Varying an antibody against the molybdopterin synthase sulfur carrier subunit

The target is the sulfur carrier subunit of molybdopterin synthase, a small protein that supplies sulfur for making the molybdenum cofactor. Its site consists mostly of loops and the C-terminal tail, alongside hydrophobic strand residues.

Target sequence: MTTDNTIVVKFFARLREELDTATLEIEAEPGLTAGRLLQDLAAKGGNWAQLDGAQPVMIAVNQVMTKPEKELQAGDEVAFFPPVTGG

Starting antibody Fv: VH: QVQLVQSGAEVKKPGSSVKVSCKASGYTETNPVISWVRQAPGQGLEYLGIIIPDLGIYNYNEKFKGRVTITADKSTSTAYMELSSLRSEDTAVYYCARSRMGTHPNDNGEVVWGQGTMVTVSS VL: DVVMTQSPLSLPVTLGQPASISCRSSQSVQNFYGLNYLYWFQQRPGQSPRRLIYKASNRSSGVPDRFSGSGSGTDFTLKISRVEAEDVGVYYCMQTLDLPSTFGQGTKLEIK

This is the structural model for those sequences.
């Protein structure tokens, strides 16, 4: 397994299906936040643009739900998923 | 029809731990979400945490500083909440609530609450 | 944490009359997309809480149409157009936009 400078990104439920992607890896950068990562992924265009659209996206880092301001580090696992029902 | 049944009342000494169970029965939706809330006598509602069992994703209220652990057993459709280092101010009714992860932002899925579990912490 | 402030905390109402409960948040609970992560719960005496309103203005299934929610951002209102005896209980607002989720102090609705 690599000991490189990567962040693992996972997509669940509707997002996994619509993006036709369950997981991908990105390079960690100083100051990268979960929110900026969403914007960077949305810039891929096509179905990816929905990540910066009208539909909210929930965020977890290392299996803990968090805010878009969360800074990401090498070795982090970031999950994106649809909002939970019921509040 | 989904029902949530919680474990029975408990009396605990300060410094010990309690683990409350919440079992779902009946038809259940996919992508369940389990929340835990407590209510001290005569007080309002207080959020403890949330788990999405299929994803292994959770969030705990940091007020409890790692004293709360929320888990789920998918094979038995049962969620658990454990509170450690108990104090008298942890005396409360503990509720679980079940909902689901939505397929659309305006999804109005059902929310079901358990009957509550009284936990009394006294010396 | 987002502080949710309800008013009034005690609400005596005559049967058949309207009731109104205010909830204010210390910061906006509206996301970038305009959705308000604001919920209203009812707790009848001796019972578990029950969700009445989700996302500020949407009535949960089985909730009578005399209940309505409104508001946006930081100011929200729950209204009961005609109070019935079964409406006695405590009402809570809750936000879920900024974790941890937080509740208002509760408003106790009583029949005069």
């Amino acid at each position: 397994m690599t000991t490189d400078n990567t962040i693992v990104v996972k997509f669940f439920a509707r997002l996994r299906e619509e993006l036709d992607t369950a997981t991908l890896e990105i390079e960690a950068e100083p100051g990268l936040t979960a929110g900026r990562l969403l914007q960077d992924l949305a810039a891929k265009g096509g179905n990816w643009a929905q990540l910066d659209g009208a539909q909210p996206v929930m965020i977890a880092v290392n299996q803990v739900m968090t805010k878009p301001e969360k800074e990401l580090q090498a070795g982090d696992e970031v999950a994106f998923f649809p909002p939970v029902t019921g509040g | 029809q989904v029902q949530l049944v919680q474990s029975g009342a408990e009396v605990k000494k300060p410094g010990s731990s309690v683990k409350v169970s919440c079992k779902a029965s009946g038809y259940t939706e996919t992508n369940p979400v389990i929340s835990w809330v407590r209510q001290a006598p005569g007080q309002g509602l207080e959020y403890l945490g949330i788990i999405i069992p299929d994803l292994g994703i959770y969030n705990y209220n940091e007020k409890f500083k790692g004293r709360v652990t929320i888990t789920a057993d998918k094979s038995t459709s049962t969620a658990y909440m454990e509170l450690s280092s108990l104090r008298s101010e942890d005396t409360a009714v503990y509720y679980c609530a079940r909902s689901r992860m939505g397929t659309h932002p305006n999804d109005n899925g059902e929310v079901v609450w358990g009957q509550g579990t009284m936990v009394t912490v006294s010396s | 944490d987002v502080v949710m402030t309800q008013s009034p905390l005690s609400l005596p109402v005559t049967l058949g009359q309207p009731a109104s409960i205010s909830c204010r948040s210390s910061q906006s609970v509206q996301n970038f997309y305009g959705l308000n992560y604001l919920y209203w719960f009812q707790q009848r005496p001796g019972q578990s809480p029950r969700r009445l309103i989700y996302k500020a203005s949407n009535r949960s299934s089985g909730v009578p149409d005399r209940f309505s929610g409104s508001g946006s951002g930081t100011d929200f209102t729950l209204k009961i157009s005609r109070v019935e005896a079964e409406d006695v209980g405590v009402y809570y607002c809750m936000q879920t936009l900024d974790l941890p989720s937080t509740f208002g102090q509760g408003t106790k609705l009583e029949i005069k």

Residues are numbered sequentially along each chain, without an antibody numbering scheme. All structures and binding outcomes here come from a prediction model, not from measurement. Each mutant is built on and compared with the running best, initially the starting design.

What happens on changing heavy-chain Asp107 to Asn? Predicted affinity is about the same, and the change is not kept. Asp rests against target Thr85 while Asn has no steady partner, so neither that contact nor the charge seems important.

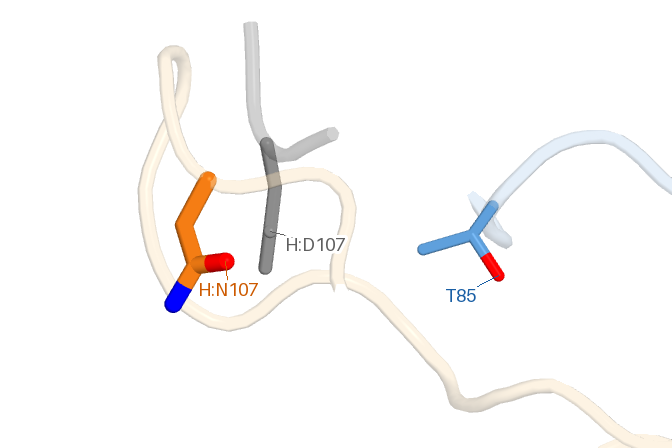
Heavy-chain Asp107 to Asn, with the old side chain in gray, the new one in orange and target Thr85 in blue. Throughout, dashed lines are the polar contacts of just the one model drawn; the text counts only contacts that most of the models share.

What about heavy-chain Ile52 to Val together with Ser99 to Ala? This mutant scores below the running best and is dropped. Ile52 lies against target Met65 and Phe81, and Ser99 hydrogen bonds to the backbone of target Thr85. The model cannot place the mutant reliably, and either change could be responsible.

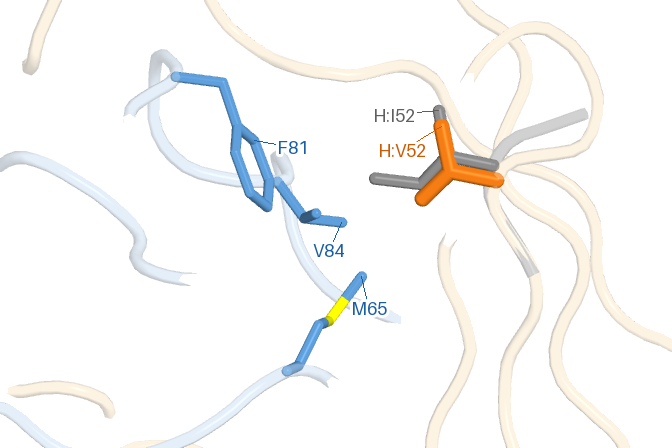
Heavy-chain Ile52 to Val, with target Met65, Phe81 and Val84.

How does heavy-chain Ser99 to His fare alone? Computed binding goes down, so Ser stays. A bulky ring may crowd the target's tail where the small hydroxyl meets Thr85, though there is no dependable structure to confirm this.

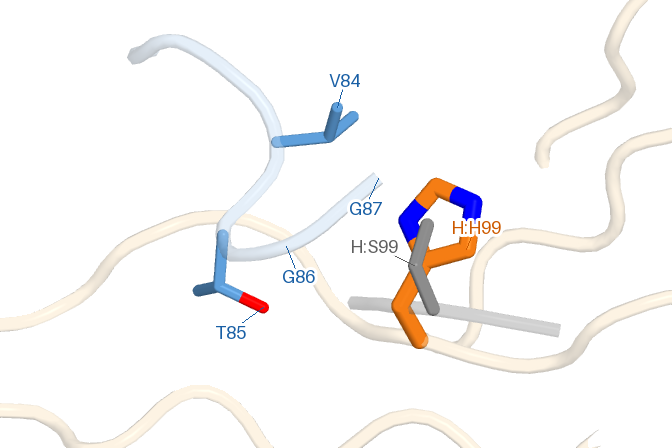
Heavy-chain Ser99 to His, beside target Val84 through Gly87.

Does changing light-chain Tyr33 to Glu matter? It is expected to leave affinity much as it is, and Tyr stays. Tyr covers the target loop from Gly53 to Pro56, whereas Glu touches only Gly53 and Gln55, keeping the hydrogen bond to the Gln55 backbone. Heavy-chain Ser99 also loses its bond to target Thr85, suggesting that bond is dispensable.

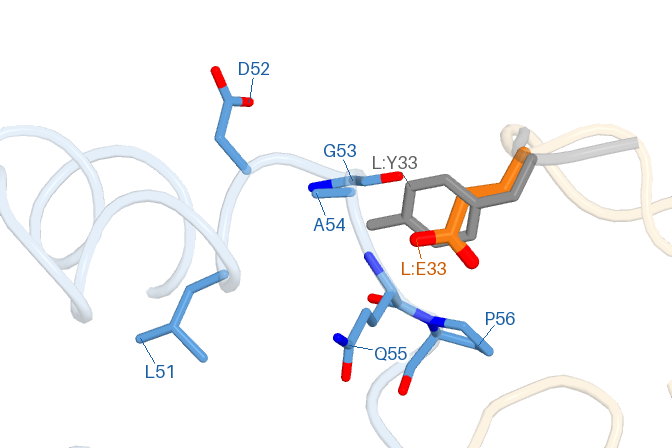
Light-chain Tyr33 to Glu, beside target Leu51 through Pro56.

And heavy-chain Met101 to Ile? The mutant scores level with the running best and is set aside. Met contacts target Phe81 and Pro82, while the shorter, branched Ile reaches only Pro82. The heavy-chain Ser99 hydrogen bond again disappears without evident cost.

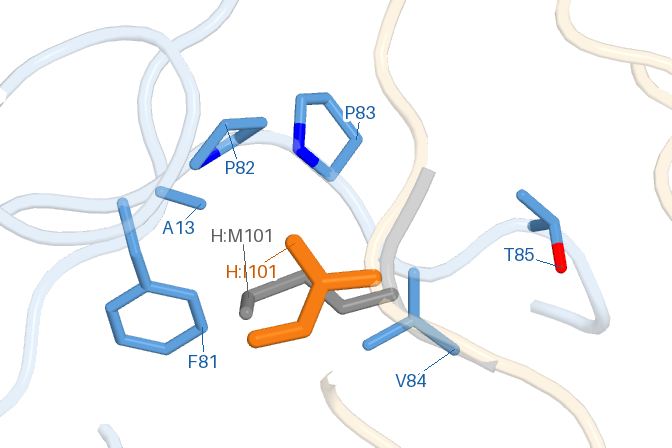
Heavy-chain Met101 to Ile, with target Ala13 and Phe81 through Thr85.

What does light-chain Tyr39 to Gln do? Computed binding holds steady, and Tyr is retained. Ring packing against target Gly86 gives way to a hydrogen bond with its backbone, while light-chain Tyr33 loses some contact with target Gly53 and Ala54. The gains and losses may cancel.

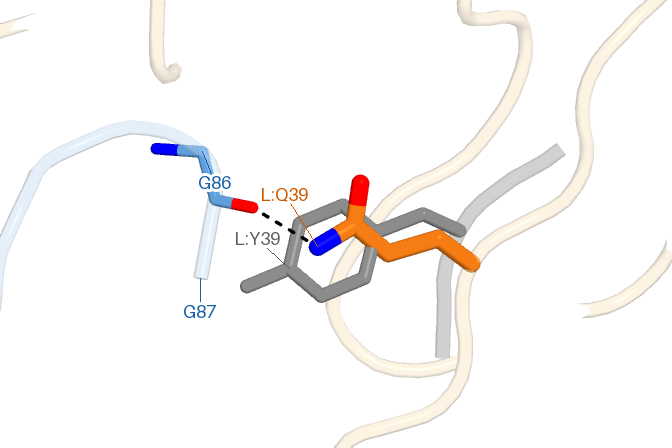
Light-chain Tyr39 to Gln, with target Gly86 and Gly87.

What comes of changing heavy-chain Gly109 to Tyr? By the model, the mutant is about as likely to bind, so Gly remains. Gly only grazes target Thr85, and the new ring settles against it. Heavy-chain Met101 gains target Val84, but light-chain Tyr39 loses target Gly86, so packing along the tail seems merely redistributed.

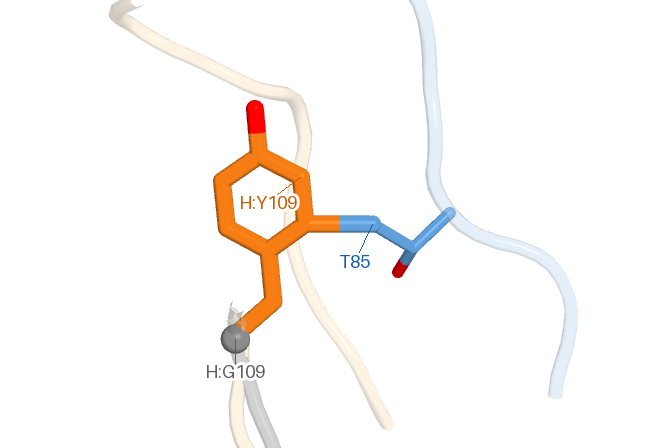
Heavy-chain Gly109 to Tyr, with target Thr85.

How about light-chain Thr96 to Gln? Predicted affinity hardly moves, and Thr stays. Thr has no stable contact, and the longer Gln only brushes target Val84 through Gly87, probably too lightly to count.

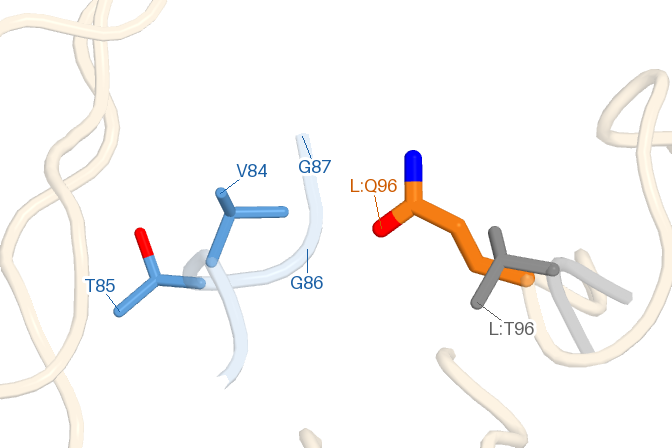
Light-chain Thr96 to Gln, beside target Val84 through Gly87.

Where does heavy-chain Asn59 to Tyr lead? Predicted affinity is higher, and this mutant becomes the running best. Asn touches target Met65 and hydrogen bonds to its backbone. Tyr gives up the bond, but its ring plausibly suits the greasy methionine better. Light-chain Tyr37 and Leu99 gain target Pro56 and Thr66 respectively, while heavy-chain Ile50 and Ile52 leave Met65, so a wider shift may contribute.

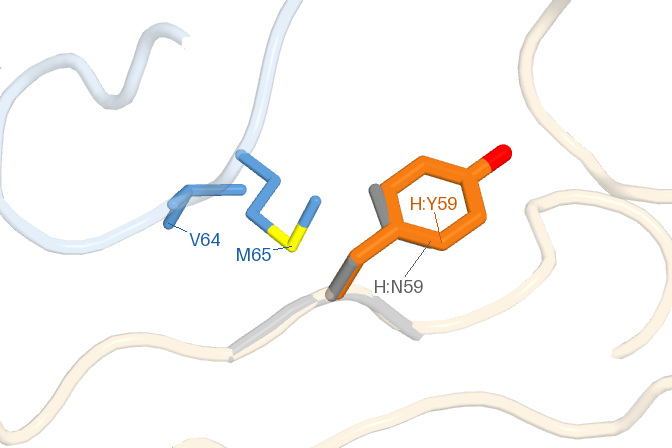
Heavy-chain Asn59 to Tyr, with target Val64 and Met65.

What is the effect of light-chain Phe32 to Lys? Computed binding goes up, and Lys is carried forward. Phe has no consistent partner, whereas Lys forms a salt bridge with target Asp52. Pairing opposite charges is the likely source of the gain.

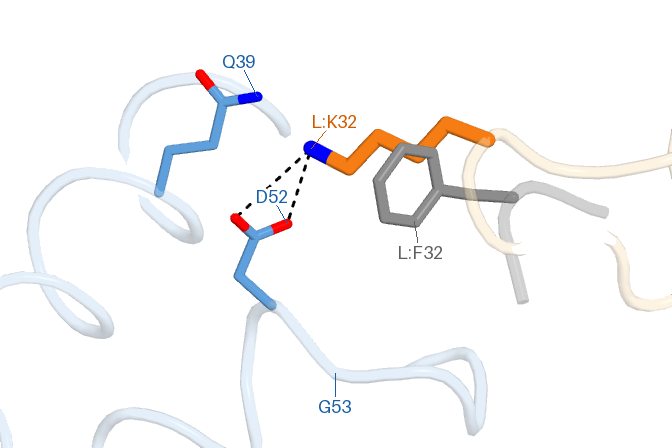
Light-chain Phe32 to Lys, with target Gln39, Asp52 and Gly53.

How does heavy-chain Tyr59 to Pro compare? It scores far below the running best and is discarded. No trustworthy complex emerges, but Pro removes the aromatic ring from target Met65 and constrains the backbone. That could disturb neighboring heavy-chain Tyr58, whose backbone pairs with those of target Gln63 and Met65.

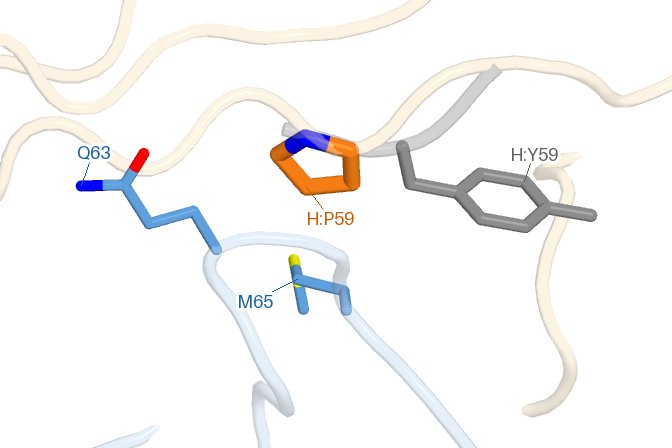
Heavy-chain Tyr59 to Pro, with target Gln63 and Met65.

Does light-chain Asn31 to Tyr make a difference? It is expected to enhance affinity and joins the running best. Asn makes no lasting contact, while Tyr spreads over target Ala54, Gln55 and Pro56, a loop that seems to suit a flat ring. Light-chain Lys32 adds hydrogen bonds to the backbone of target Asp52 and Gly53, although light-chain Tyr33 withdraws from Gly53 and Ala54.

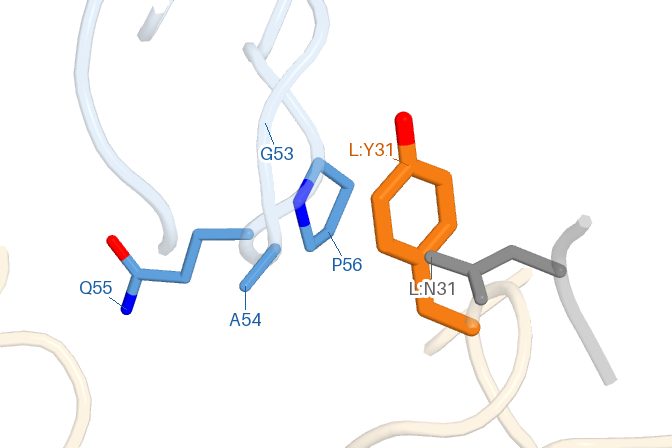
Light-chain Asn31 to Tyr, beside target Gly53 through Pro56.

What about returning heavy-chain Tyr59 to Asn in this setting? Predicted affinity is lower, so Tyr stays. Asn still touches target Met65 and regains the backbone hydrogen bond, but heavy-chain Tyr58 loses packing with target Gln63, and light-chain Lys32 its bond to target Gly53. The ring again appears worth more than Asn's hydrogen bond.

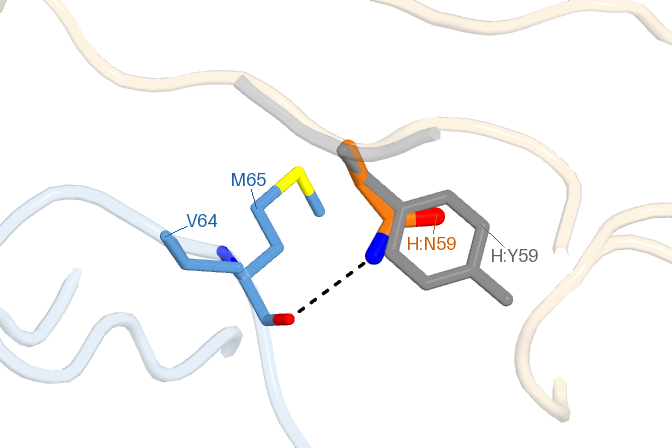
Heavy-chain Tyr59 to Asn, with target Val64 and Met65.

What follows from trimming heavy-chain Ile57 to Val? Computed binding is essentially unchanged, and Ile is kept. Both touch target Ala60, Gln63, Met65 and Phe81, so the smaller side chain apparently covers this patch adequately.

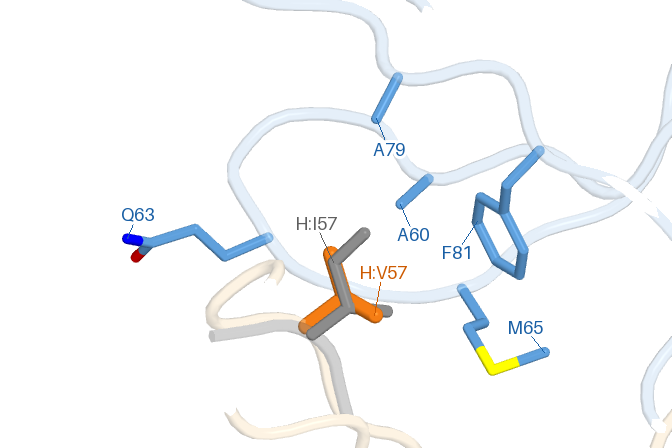
Heavy-chain Ile57 to Val, with target Ala60, Gln63, Met65 and Phe81.

How do heavy-chain Met101 to Leu and Gly102 to Glu fare together? The mutant is more likely to bind, by the model, and becomes the running best. Leu contacts target Phe81 just as Met does. Glu keeps Gly's backbone hydrogen bond with target Pro83 and adds packing against Pro83 and Thr85. That extra surface may help, but neither change is tested alone, so neither can take the credit.

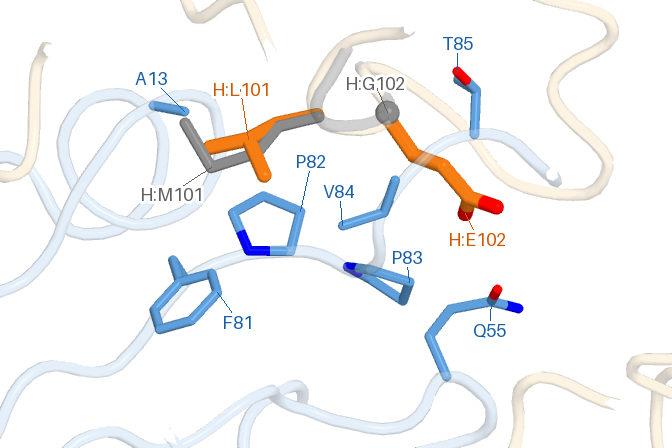
Heavy-chain Met101 to Leu and Gly102 to Glu, beside target Phe81 through Thr85.

And heavy-chain Ile57 to Val on this background? The mutant again scores about even, and Ile stays. Val holds target Ala60, Met65 and Phe81 but loses Gln63, while light-chain Tyr37 picks up target Pro83.

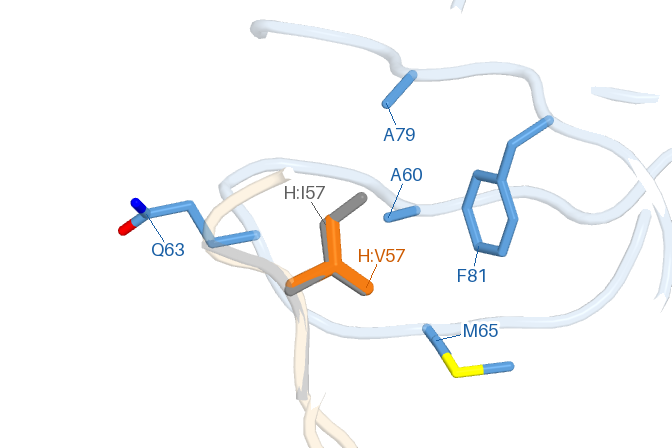
Heavy-chain Ile57 to Val, with target Ala60, Gln63, Met65, Ala79 and Phe81.

The overall best carries heavy-chain Tyr59, Leu101 and Glu102 with light-chain Tyr31 and Lys32. Its predicted affinity is far higher than the starting design's, and its interface is modelled with confidence.

Final sequence: VH: QVQLVQSGAEVKKPGSSVKVSCKASGYTETNPVISWVRQAPGQGLEYLGIIIPDLGIYYYNEKFKGRVTITADKSTSTAYMELSSLRSEDTAVYYCARSRLETHPNDNGEVVWGQGTMVTVSS VL: DVVMTQSPLSLPVTLGQPASISCRSSQSVQYKYGLNYLYWFQQRPGQSPRRLIYKASNRSSGVPDRFSGSGSGTDFTLKISRVEAEDVGVYYCMQTLDLPSTFGQGTKLEIK

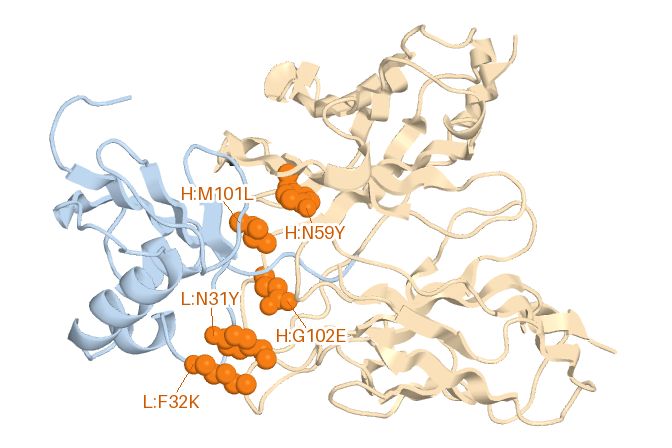
The final complex, with the target in pale blue, the antibody in pale orange and side chains that differ from the start as orange spheres.

The predictions favor hydrophobic cover for target Met65 and Phe81: an aromatic ring at heavy-chain 59 and Ile or Val at 57, with Ile52, Leu55 and Leu101 of the same chain alongside. Heavy-chain Tyr58, Arg100 and Glu102 pair their backbones with the target's, and Glu102 is favored in combination with Leu101. On the target loop from Asp52 to Pro56, the model prefers a ring at light-chain 31 and a positive charge at 32. Light-chain Asp98 also pairs with target Lys67, though that position is never varied.

The changes to avoid, by these predictions, all lie in the heavy chain: Asn or especially Pro at 59, His at 99, and Val52 combined with Ala99. Adjusting contacts with the tail through heavy-chain 107 and 109 or light-chain 39 and 96 makes little computed difference for the side chains tried.